# Fitting a nanobody to a charged helical face of a DUF3958 protein

The site on this DUF3958 domain-containing protein posed a problem of mixed chemistry. Its helices displayed many glutamates, interspersed with lysines, leucines and methionines. A binder had to accommodate both signs of charge and cover nonpolar patches without stranding charged groups away from water.

Target sequence: MNDQERVKYNRLILENEELTNELNSGKRKIEESIYNLEEDFHRGFQELSSLNDENSRFGGSKTSWLQRNNEEQERAFRQLLRESNEQIALAYKKETKKMDEEREMLYKKRSDIPWD

Starting nanobody (VHH): QVQLVESGGSLVQPGGSLRLSCAASGRLSRIKAMGWFRQAPGKEREFVAAIRLVDDSTNYADSAKGRFTLSRDNTKNTVYLQMNSLKPDDTAVYYCAAARTLLLDSSSLLGVYWGQGTQVTVSS

Modelled complex:
């Protein structure tokens, strides 16, 4: 009975470690995706700027307004991405802390099982 | 890889009772806790109750204590939420949740599997 109970807690601890590793891997993948999105958006903005520069050579006064609007949109989007990164980091930090606390509880429960 | 199917939601009068069921299927060997959340219109999803599968210990949100009872079928992967003394404030979509953690509570966001939800409406 004590040996079976220890096996149960050893299994729960292992599965906690597996989930913790999966959470860390998931965080890295999301952060990579946001980084790639930011780079794609930056390239798209630079392409729009080049097009607006071409149009201004033909006397388009509205091109200056479009350029300023595009710059405002870029700043807003980059700010949204930064805020998203912060929220994601906070969510993962909170979940990792919970996983650590759960694992400490499991260690304690296992250590309280009498040896024979 | 885990599927959760809720049932039992309906329209009831204030003071009435209702029993919700959640059947789990799929790869359940890593599931450590099951429970219920709810979401009322215009509100965030909130924790209701959870049961730890290792020892059947339960925890309840303050709004559910004394009125709701969470239990589990001994033979399988089904949990029940018995809701008594229902109030209009209990009107919500009730979602079954399953977690790979032992702790399933109001702070649980990641690593949770969700059902599609079942509507509970408490109205006179």
């Amino acid at each position: 009975m004590n040996d079976q109970e220890r096996v149960k807690y050893n299994r729960l601890i292992l599965e906690n470690e597996e989930l913790t590793n999966e959470l860390n891997s998931g965080k890295r993948k999301i952060e990579e995706s946001i980084y790639n999105l930011e780079e794609d958006f930056h390239r798209g903005f630079q392409e729009l700027s080049s097009l607006n520069d071409e149009n201004s050579r033909f006397g388009g006064s509205k091109t200056s307004w479009l350029q300023r609007n595009n710059e405002e949109q870029e700043r807003a989007f980059r700010q949204l991405l930064r805020e998203s990164n912060e929220q994601i980091a906070l969510a993962y930090k909170k979940e990792t802390k919970k996983m650590d606390e759960e694992r400490e509880m499991l260690y304690k429960k296992r250590s309280d099982i009498p040896w024979d | 890889q885990v599927q959760l199917v809720e049932s039992g939601g309906s329209l009831v009068q204030p003071g009435g009772s209702l029993r919700l069921s959640c059947a789990a299927s799929g790869r359940l060997s890593r599931i450590k806790a099951m429970g219920w959340f709810r979401q009322a219109p215009g509100k965030e999803r909130e924790f209701v109750a959870a049961i730890r599968l290792v020892d059947d210990s339960t925890n309840y949100a303050d709004s559910a204590k004394g009125r709701f009872t969470l239990s589990r079928d001994n033979t399988k992967n089904t949990v029940y939420l018995q809701m008594n003394s229902l109030k209009p404030d209990d009107t919500a979509v009730y979602y079954c949740a399953a977690a790979r953690t032992l702790l399933l509570d109001s702070s649980s966001l990641l690593g949770v599997y969700w059902g599609q939800g079942t509507q509970v409406t408490v109205s006179s």

All complexes described here were computer models, and the binding outcomes were predicted from them, not measured. Numbering runs sequentially along each chain and follows no antibody scheme. Every edit was made in the binder, and each round was compared with the parent sequence, meaning the best design up to that point.

## Round 1: Arg100 to Ser and Leu102 to Ile

Editing Arg100 to Ser and Leu102 to Ile, both in CDR3, was predicted to weaken binding. Arg100 had lain against target Leu19 and formed a salt bridge with Glu22. Leu102 had touched target Glu102, Met105 and Leu106, with a backbone hydrogen bond to that glutamate. The variant could not be placed reliably, and the effects of the two edits could not be separated. Neither was kept.

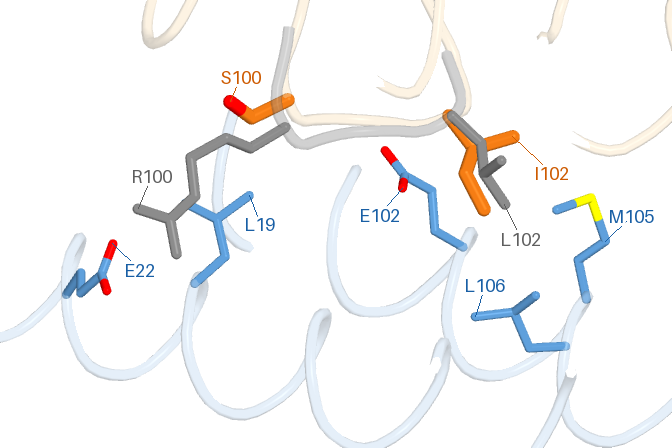
Arg100 to Ser and Leu102 to Ile, with old side chains in gray, new ones in orange, and target Leu19, Glu22, Glu102, Met105 and Leu106 in blue. In every panel, a dashed line is a polar contact in that particular model; a bond that most other predictions lack is treated as absent in the text.

## Round 2: Leu110 to Phe

With Leu110 edited to Phe in CDR3, the design ranked higher and became the parent sequence. Leucine had contacted target Leu23, Tyr92 and Glu95. Phenylalanine kept Leu23 and Glu95 and exchanged Tyr92 for Leu19 and Glu22. The broad ring probably covered the target's leucine patch more fully, outweighing a lost hydrogen bond between binder Ser108 and target Lys98.

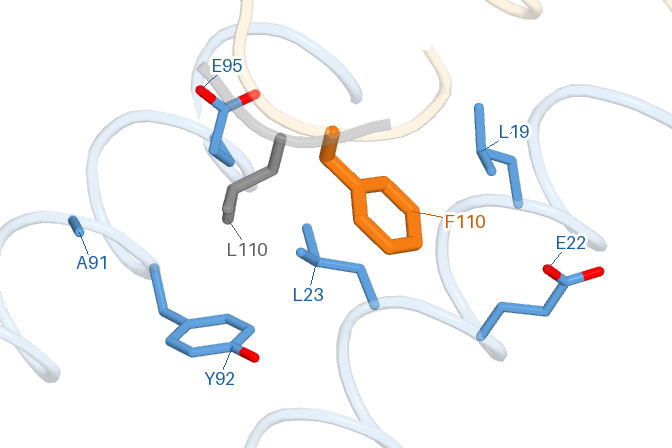
Leu110 to Phe among target Leu19, Glu22, Leu23, Tyr92 and Glu95.

## Round 3: Leu102 to Asn

Leu102 to Asn was predicted to diminish binding sharply and was discarded. Asparagine retained the backbone hydrogen bond to target Glu102 and added one through its side chain, but lost the contact with target Leu106. An amide must shed water to enter an interface, so the new bond may have been poor compensation for leucine's nonpolar packing.

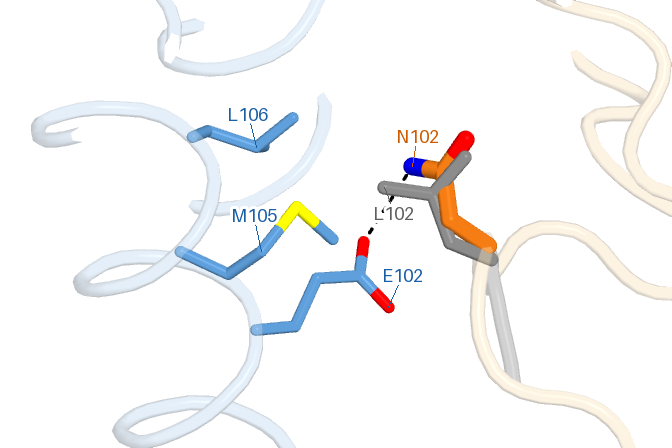
Leu102 to Asn beside target Glu102, Met105 and Leu106.

## Round 4: Leu103 to Val and Leu109 to Arg

The CDR3 edits Leu103 to Val and Leu109 to Arg were together predicted to strengthen binding, and both were carried forward. Valine preserved the backbone hydrogen bond to target Glu102, while arginine, like the leucine before it, only grazed target Glu95. Binder Phe110 lost contact with target Glu22. These contacts did not explain the gain. Added positive charge may have suited the acidic surface, but neither edit was tested alone.

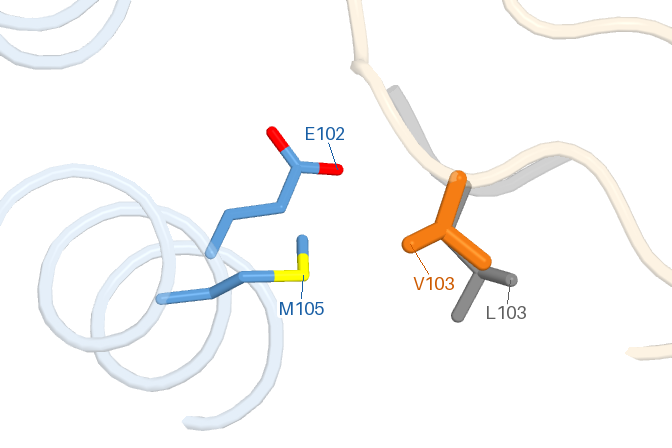
Leu103 to Val with target Glu102 and Met105.

## Round 5: Arg100 to His

Changing Arg100 to His gave a design that ranked far lower, so arginine stayed. Histidine still rested on target Leu19 but made no salt bridge with Glu22. It is shorter than arginine and mostly uncharged near neutral pH, which suggested that this position needed reach and charge as well as packing.

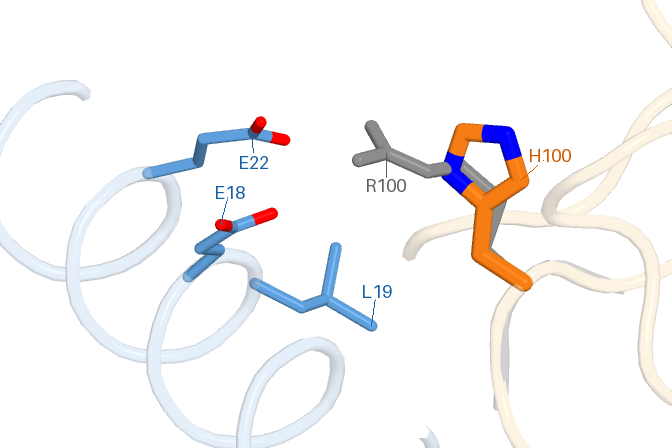
Arg100 to His facing target Glu18, Leu19 and Glu22.

## Round 6: Phe110 to Leu

The reversal of Phe110 to Leu was predicted to weaken binding. Leucine maintained contact with target Leu23 and Glu95 but no longer reached Leu19. This agreed with round 2 and supported the inference that the ring helped by spanning both target leucines. Phenylalanine remained in the parent sequence.

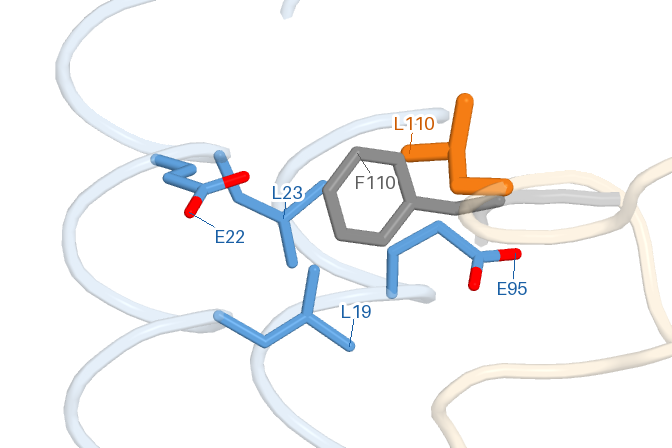
Phe110 to Leu with target Leu19, Glu22, Leu23 and Glu95.

## Round 7: Arg100 to Pro

The Arg100 to Pro variant was predicted to bind far worse and was dropped. It yielded no dependable model of the complex. Proline could not have reproduced arginine's salt bridge with target Glu22, and its ring, which restricts the backbone, may also have distorted CDR3.

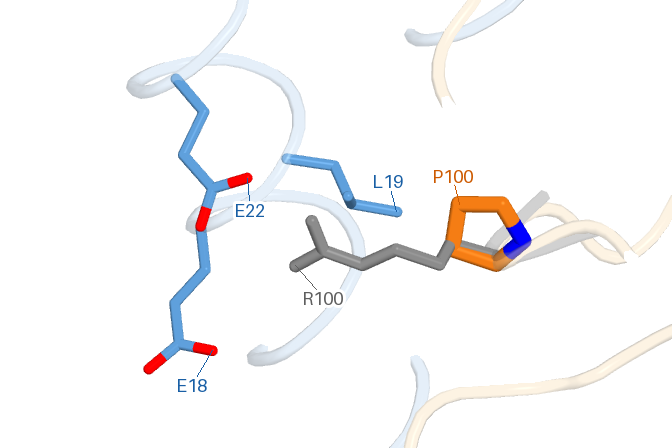
Arg100 to Pro near target Glu18, Leu19 and Glu22.

## Round 8: Arg30 to Tyr

In CDR1, Arg30 to Tyr ranked lower and was not retained. Arginine had formed salt bridges with target Glu15 and Glu18, despite lying near the positive target Arg11. Tyrosine only leaned against Glu15. Losing the charge pairs apparently cost more than was recovered by easing that repulsion or by binder Phe110 regaining contact with target Glu22.

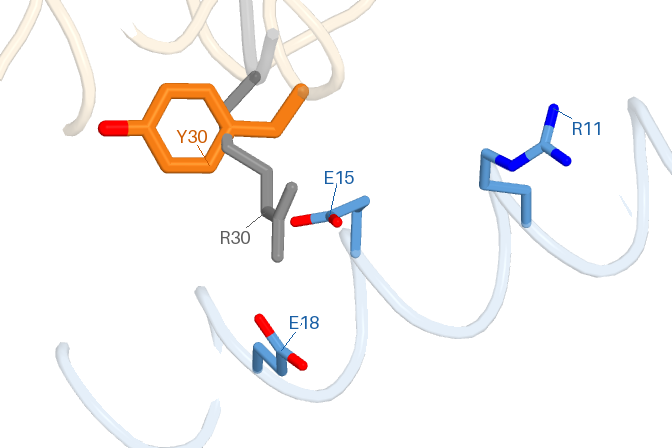
Arg30 to Tyr alongside target Arg11, Glu15 and Glu18.

## Round 9: Arg52 to Tyr

Arg52 to Tyr, in CDR2, left predicted binding about the same, and the parent sequence stood. Arginine had rested against target Met105, whereas tyrosine found no lasting partner. Binder Val54 also lost target Lys8 and Leu12, and binder Val103 lost its backbone hydrogen bond to target Glu102. The contacts did not reveal why these losses were tolerated.

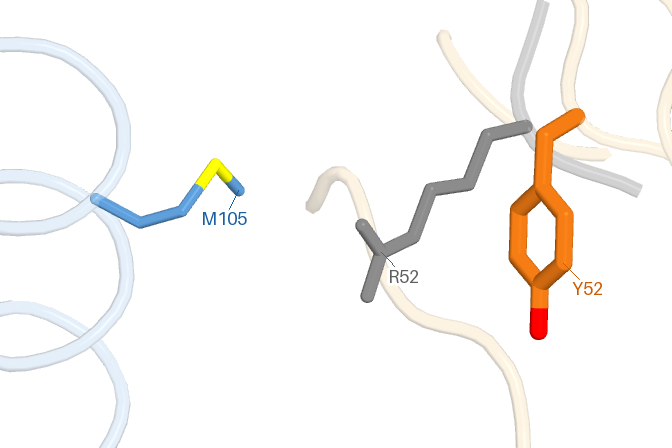
Arg52 to Tyr near target Met105.

## Round 10: Arg52 to Lys

Arg52 to Lys ranked about level with the parent sequence and was not adopted. Lysine preserved the charge but not the contact with target Met105. Binder Phe110 gained target Glu22, while Val54 lost target Leu12 and Val103 lost its backbone bond to target Glu102. The Met105 contact seemed to contribute little.

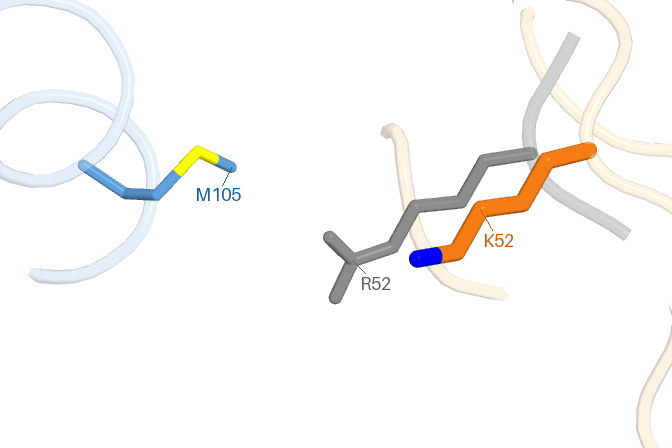
Arg52 to Lys shown with target Met105.

## Round 11: Ser108 to Asp

Editing Ser108 to Asp in CDR3 was predicted to boost binding, and this design became the parent sequence. Serine had merely brushed target Lys98, whereas aspartate formed a salt bridge with target Lys94.

Neighboring contacts shifted too. Binder Arg109 now lay against target Glu95 and paired with its charge, and binder Ser106 hydrogen-bonded to target Lys98 as the Ser107 backbone let go. The carboxylate probably suited a basic spot on this largely acidic face and helped seat the surrounding loop.

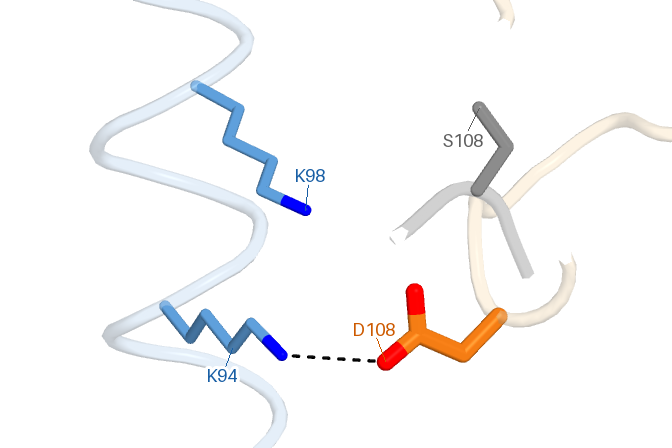
Ser108 to Asp beside target Lys94 and Lys98.

## Round 12: Arg109 to Lys

Arg109 to Lys was predicted to weaken binding greatly and was rejected. Arginine had stretched along target Glu95 and Lys98, forming salt bridges with Glu95 and Glu102 despite the nearby lysine's charge. The variant's placement was too uncertain to assign contacts. Positive charge alone seemed insufficient, perhaps because arginine's broad guanidinium group can link carboxylates that lysine's compact amine cannot.

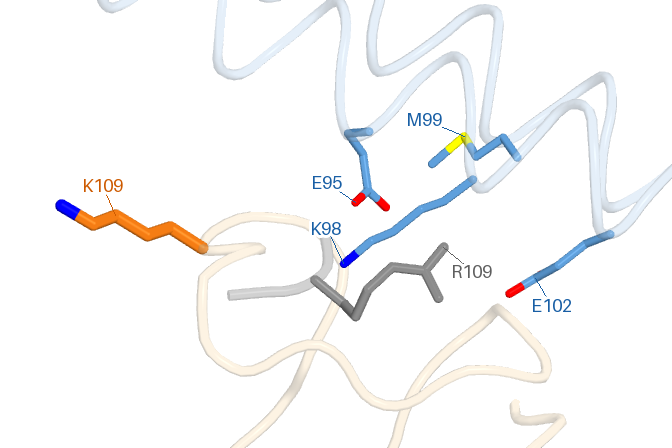
Arg109 to Lys, overlaid on the parent sequence's pose, with target Glu95, Lys98, Met99 and Glu102.

## Round 13: Arg30 to Ile and Asp108 to Ser

Combining Arg30 to Ile with Asp108 to Ser ranked far lower, and neither edit was kept. Isoleucine made no persistent contact, giving up the salt bridges to target Glu15 and Glu18, while serine gave up the bridge to target Lys94. Binder Lys32, Val54 and Val103 also lost contacts, although the Ser107 backbone regained target Lys98. Removing charge pairs from both loops probably drove the decline, but each edit's share was unresolved.

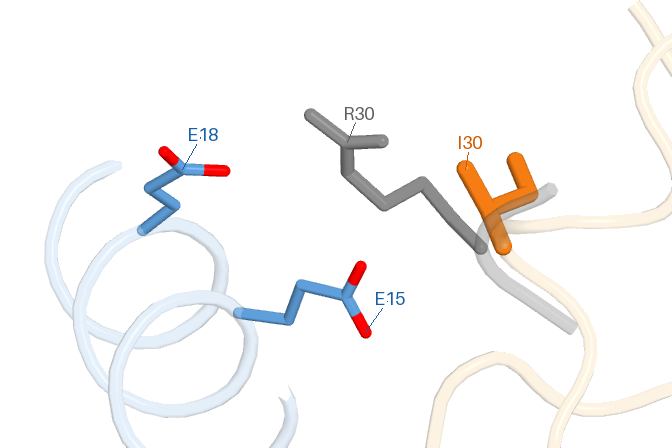
Arg30 to Ile with target Glu15 and Glu18.

## Round 14: Asp108 to Phe

With Asp108 edited to Phe, the design was predicted to bind much worse, so aspartate stayed. The ring only skimmed target Glu95 and could not replace the salt bridge with Lys94. Packing was also lost between binder Val54, Val103 and Arg109 and target Leu12, Glu102 and Glu95, respectively. Aromatic bulk appeared to offer little at this charged spot.

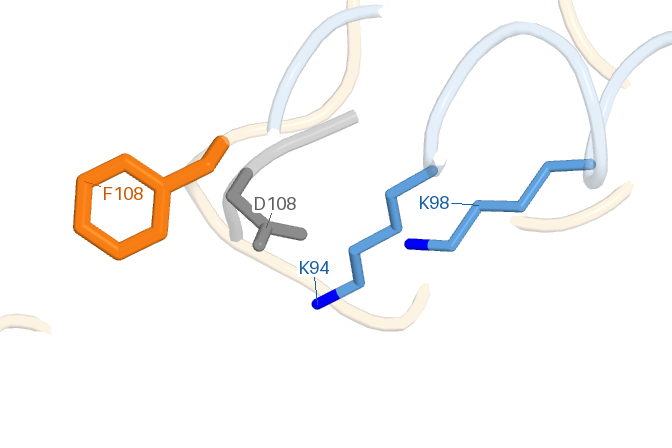
Asp108 to Phe near target Lys94 and Lys98.

## Round 15: Lys32 to Met

The CDR1 edit Lys32 to Met left the ranking essentially unchanged and was not carried forward. Methionine kept lysine's packing against target Leu12 and Glu15 and added Asn16, but lost the salt bridge to Glu15. The hydrogen bond from binder Ser106 to target Lys98 also disappeared. Either the extra packing offset these losses, or the long side chain mattered more than its charge.

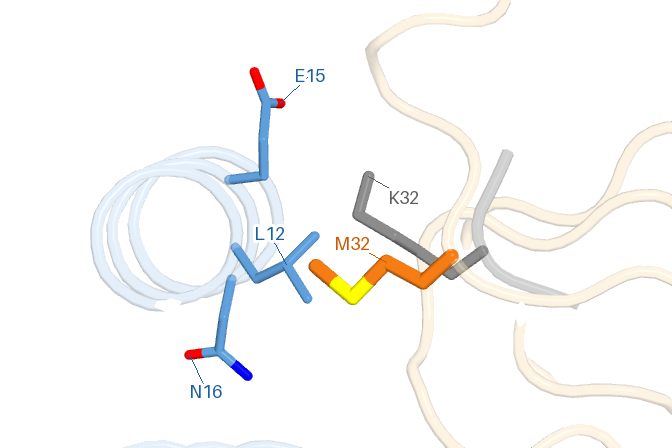
Lys32 to Met among target Leu12, Glu15 and Asn16.

## Round 16: Arg109 to Asn

Arg109 to Asn was predicted to diminish binding severely and was set aside. Asparagine made only glancing contact with target Glu95 and Lys98, and the salt bridges to Glu95 and Glu102 vanished. Binder Val103, Ser106 and Phe110 lost contacts as well. Together with the lysine result, this suggested that arginine's charge, length and shape all supported the loop's fit.

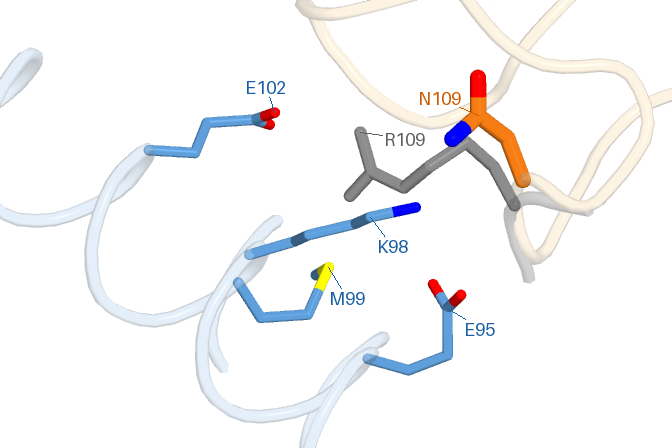
Arg109 to Asn with target Glu95, Lys98, Met99 and Glu102.

## Round 17: Arg52 to Gln

Predicted binding held roughly steady when Arg52 was edited to Gln, and the parent sequence was retained. Arginine by now scarcely reached target Met105, and glutamine had no consistent contact. Since aromatic, basic and neutral polar replacements had all been tolerated, this position was probably peripheral.

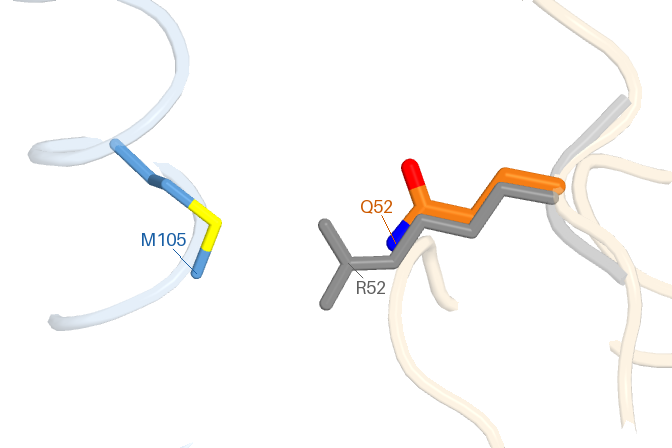
Arg52 to Gln near target Met105.

## Round 18: Val103 to Lys

Val103 to Lys ranked far lower and was discarded. Valine had sat against target Glu102 while hydrogen-bonding to it through the backbone. No trustworthy binding geometry emerged for the variant, so the cause remained uncertain. A long, charged side chain may have been hard to accommodate where the backbone approached so closely, even beside a glutamate.

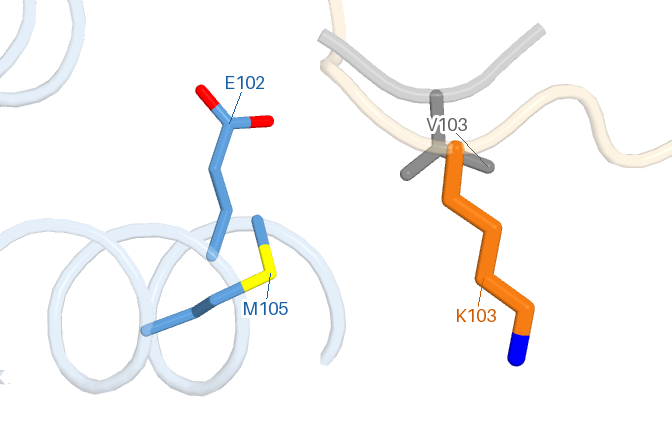
Val103 to Lys with target Glu102 and Met105.

## Round 19: Asp108 to Gly

The Asp108 to Gly variant was predicted to bind worse and was not kept. Glycine lost the salt bridge and lay at the fringe of target Lys94, Glu95 and Lys98. Binder Val54 and Val103 lost packing, though the Arg109 backbone gained a hydrogen bond to target Glu95. That bond, or the absence of bulk, may explain why the setback was milder than with phenylalanine.

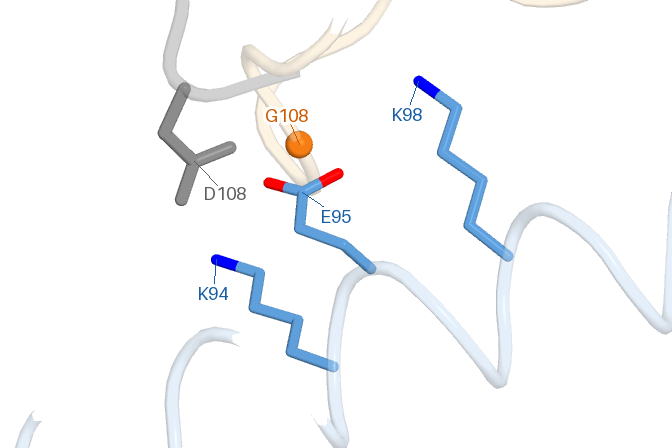
Asp108 to Gly beside target Lys94, Glu95 and Lys98.

## The final design

The best design was the one from round 11, carrying Leu103 to Val, Ser108 to Asp, Leu109 to Arg and Leu110 to Phe, all in CDR3. It ranked far higher than the starting nanobody, and its interface was predicted with moderate confidence.

Final sequence: QVQLVESGGSLVQPGGSLRLSCAASGRLSRIKAMGWFRQAPGKEREFVAAIRLVDDSTNYADSAKGRFTLSRDNTKNTVYLQMNSLKPDDTAVYYCAAARTLVLDSSDRFGVYWGQGTQVTVSS

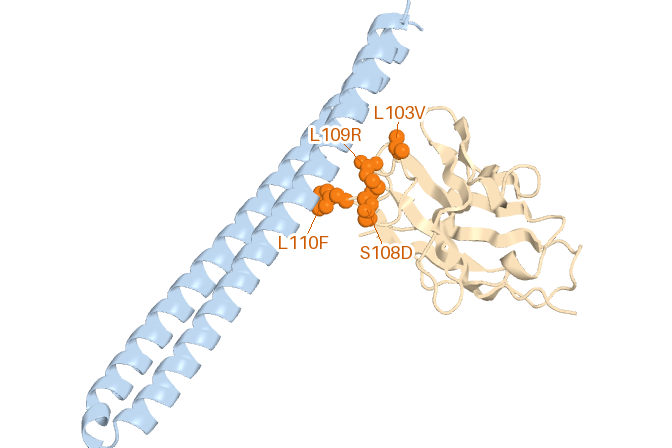
The whole final complex, with the target in pale blue, the binder in pale orange and side chains that differ from the start as orange spheres.

## What this target wants from a binder

The predictions favored charges matched to local partners. Binder Arg30 paired with target Glu15 and Glu18, Arg100 with target Glu22, and Arg109 with target Glu95 and Glu102. Binder position 108 instead favored an acid, with aspartate facing target Lys94.

They also favored nonpolar cover for the target's leucines: an aromatic ring at binder position 110 across Leu19 and Leu23, and leucine at binder position 102 against Leu106. The backbone at binder positions 102 and 103 hydrogen-bonded to target Glu102, and valine was compatible with this at 103, although its own benefit was never isolated. Binder position 52 tolerated varied side chains, and position 32 accepted methionine.

The edits to avoid, according to the models, were those that replaced the arginines at binder positions 30, 100 and 109 (even with lysine at 109), removed the acid at 108, shrank Phe110 to leucine, or put asparagine at 102 or lysine at 103. On this acidic face, the predicted value of a positive charge depended on where it sat and which side chain carried it.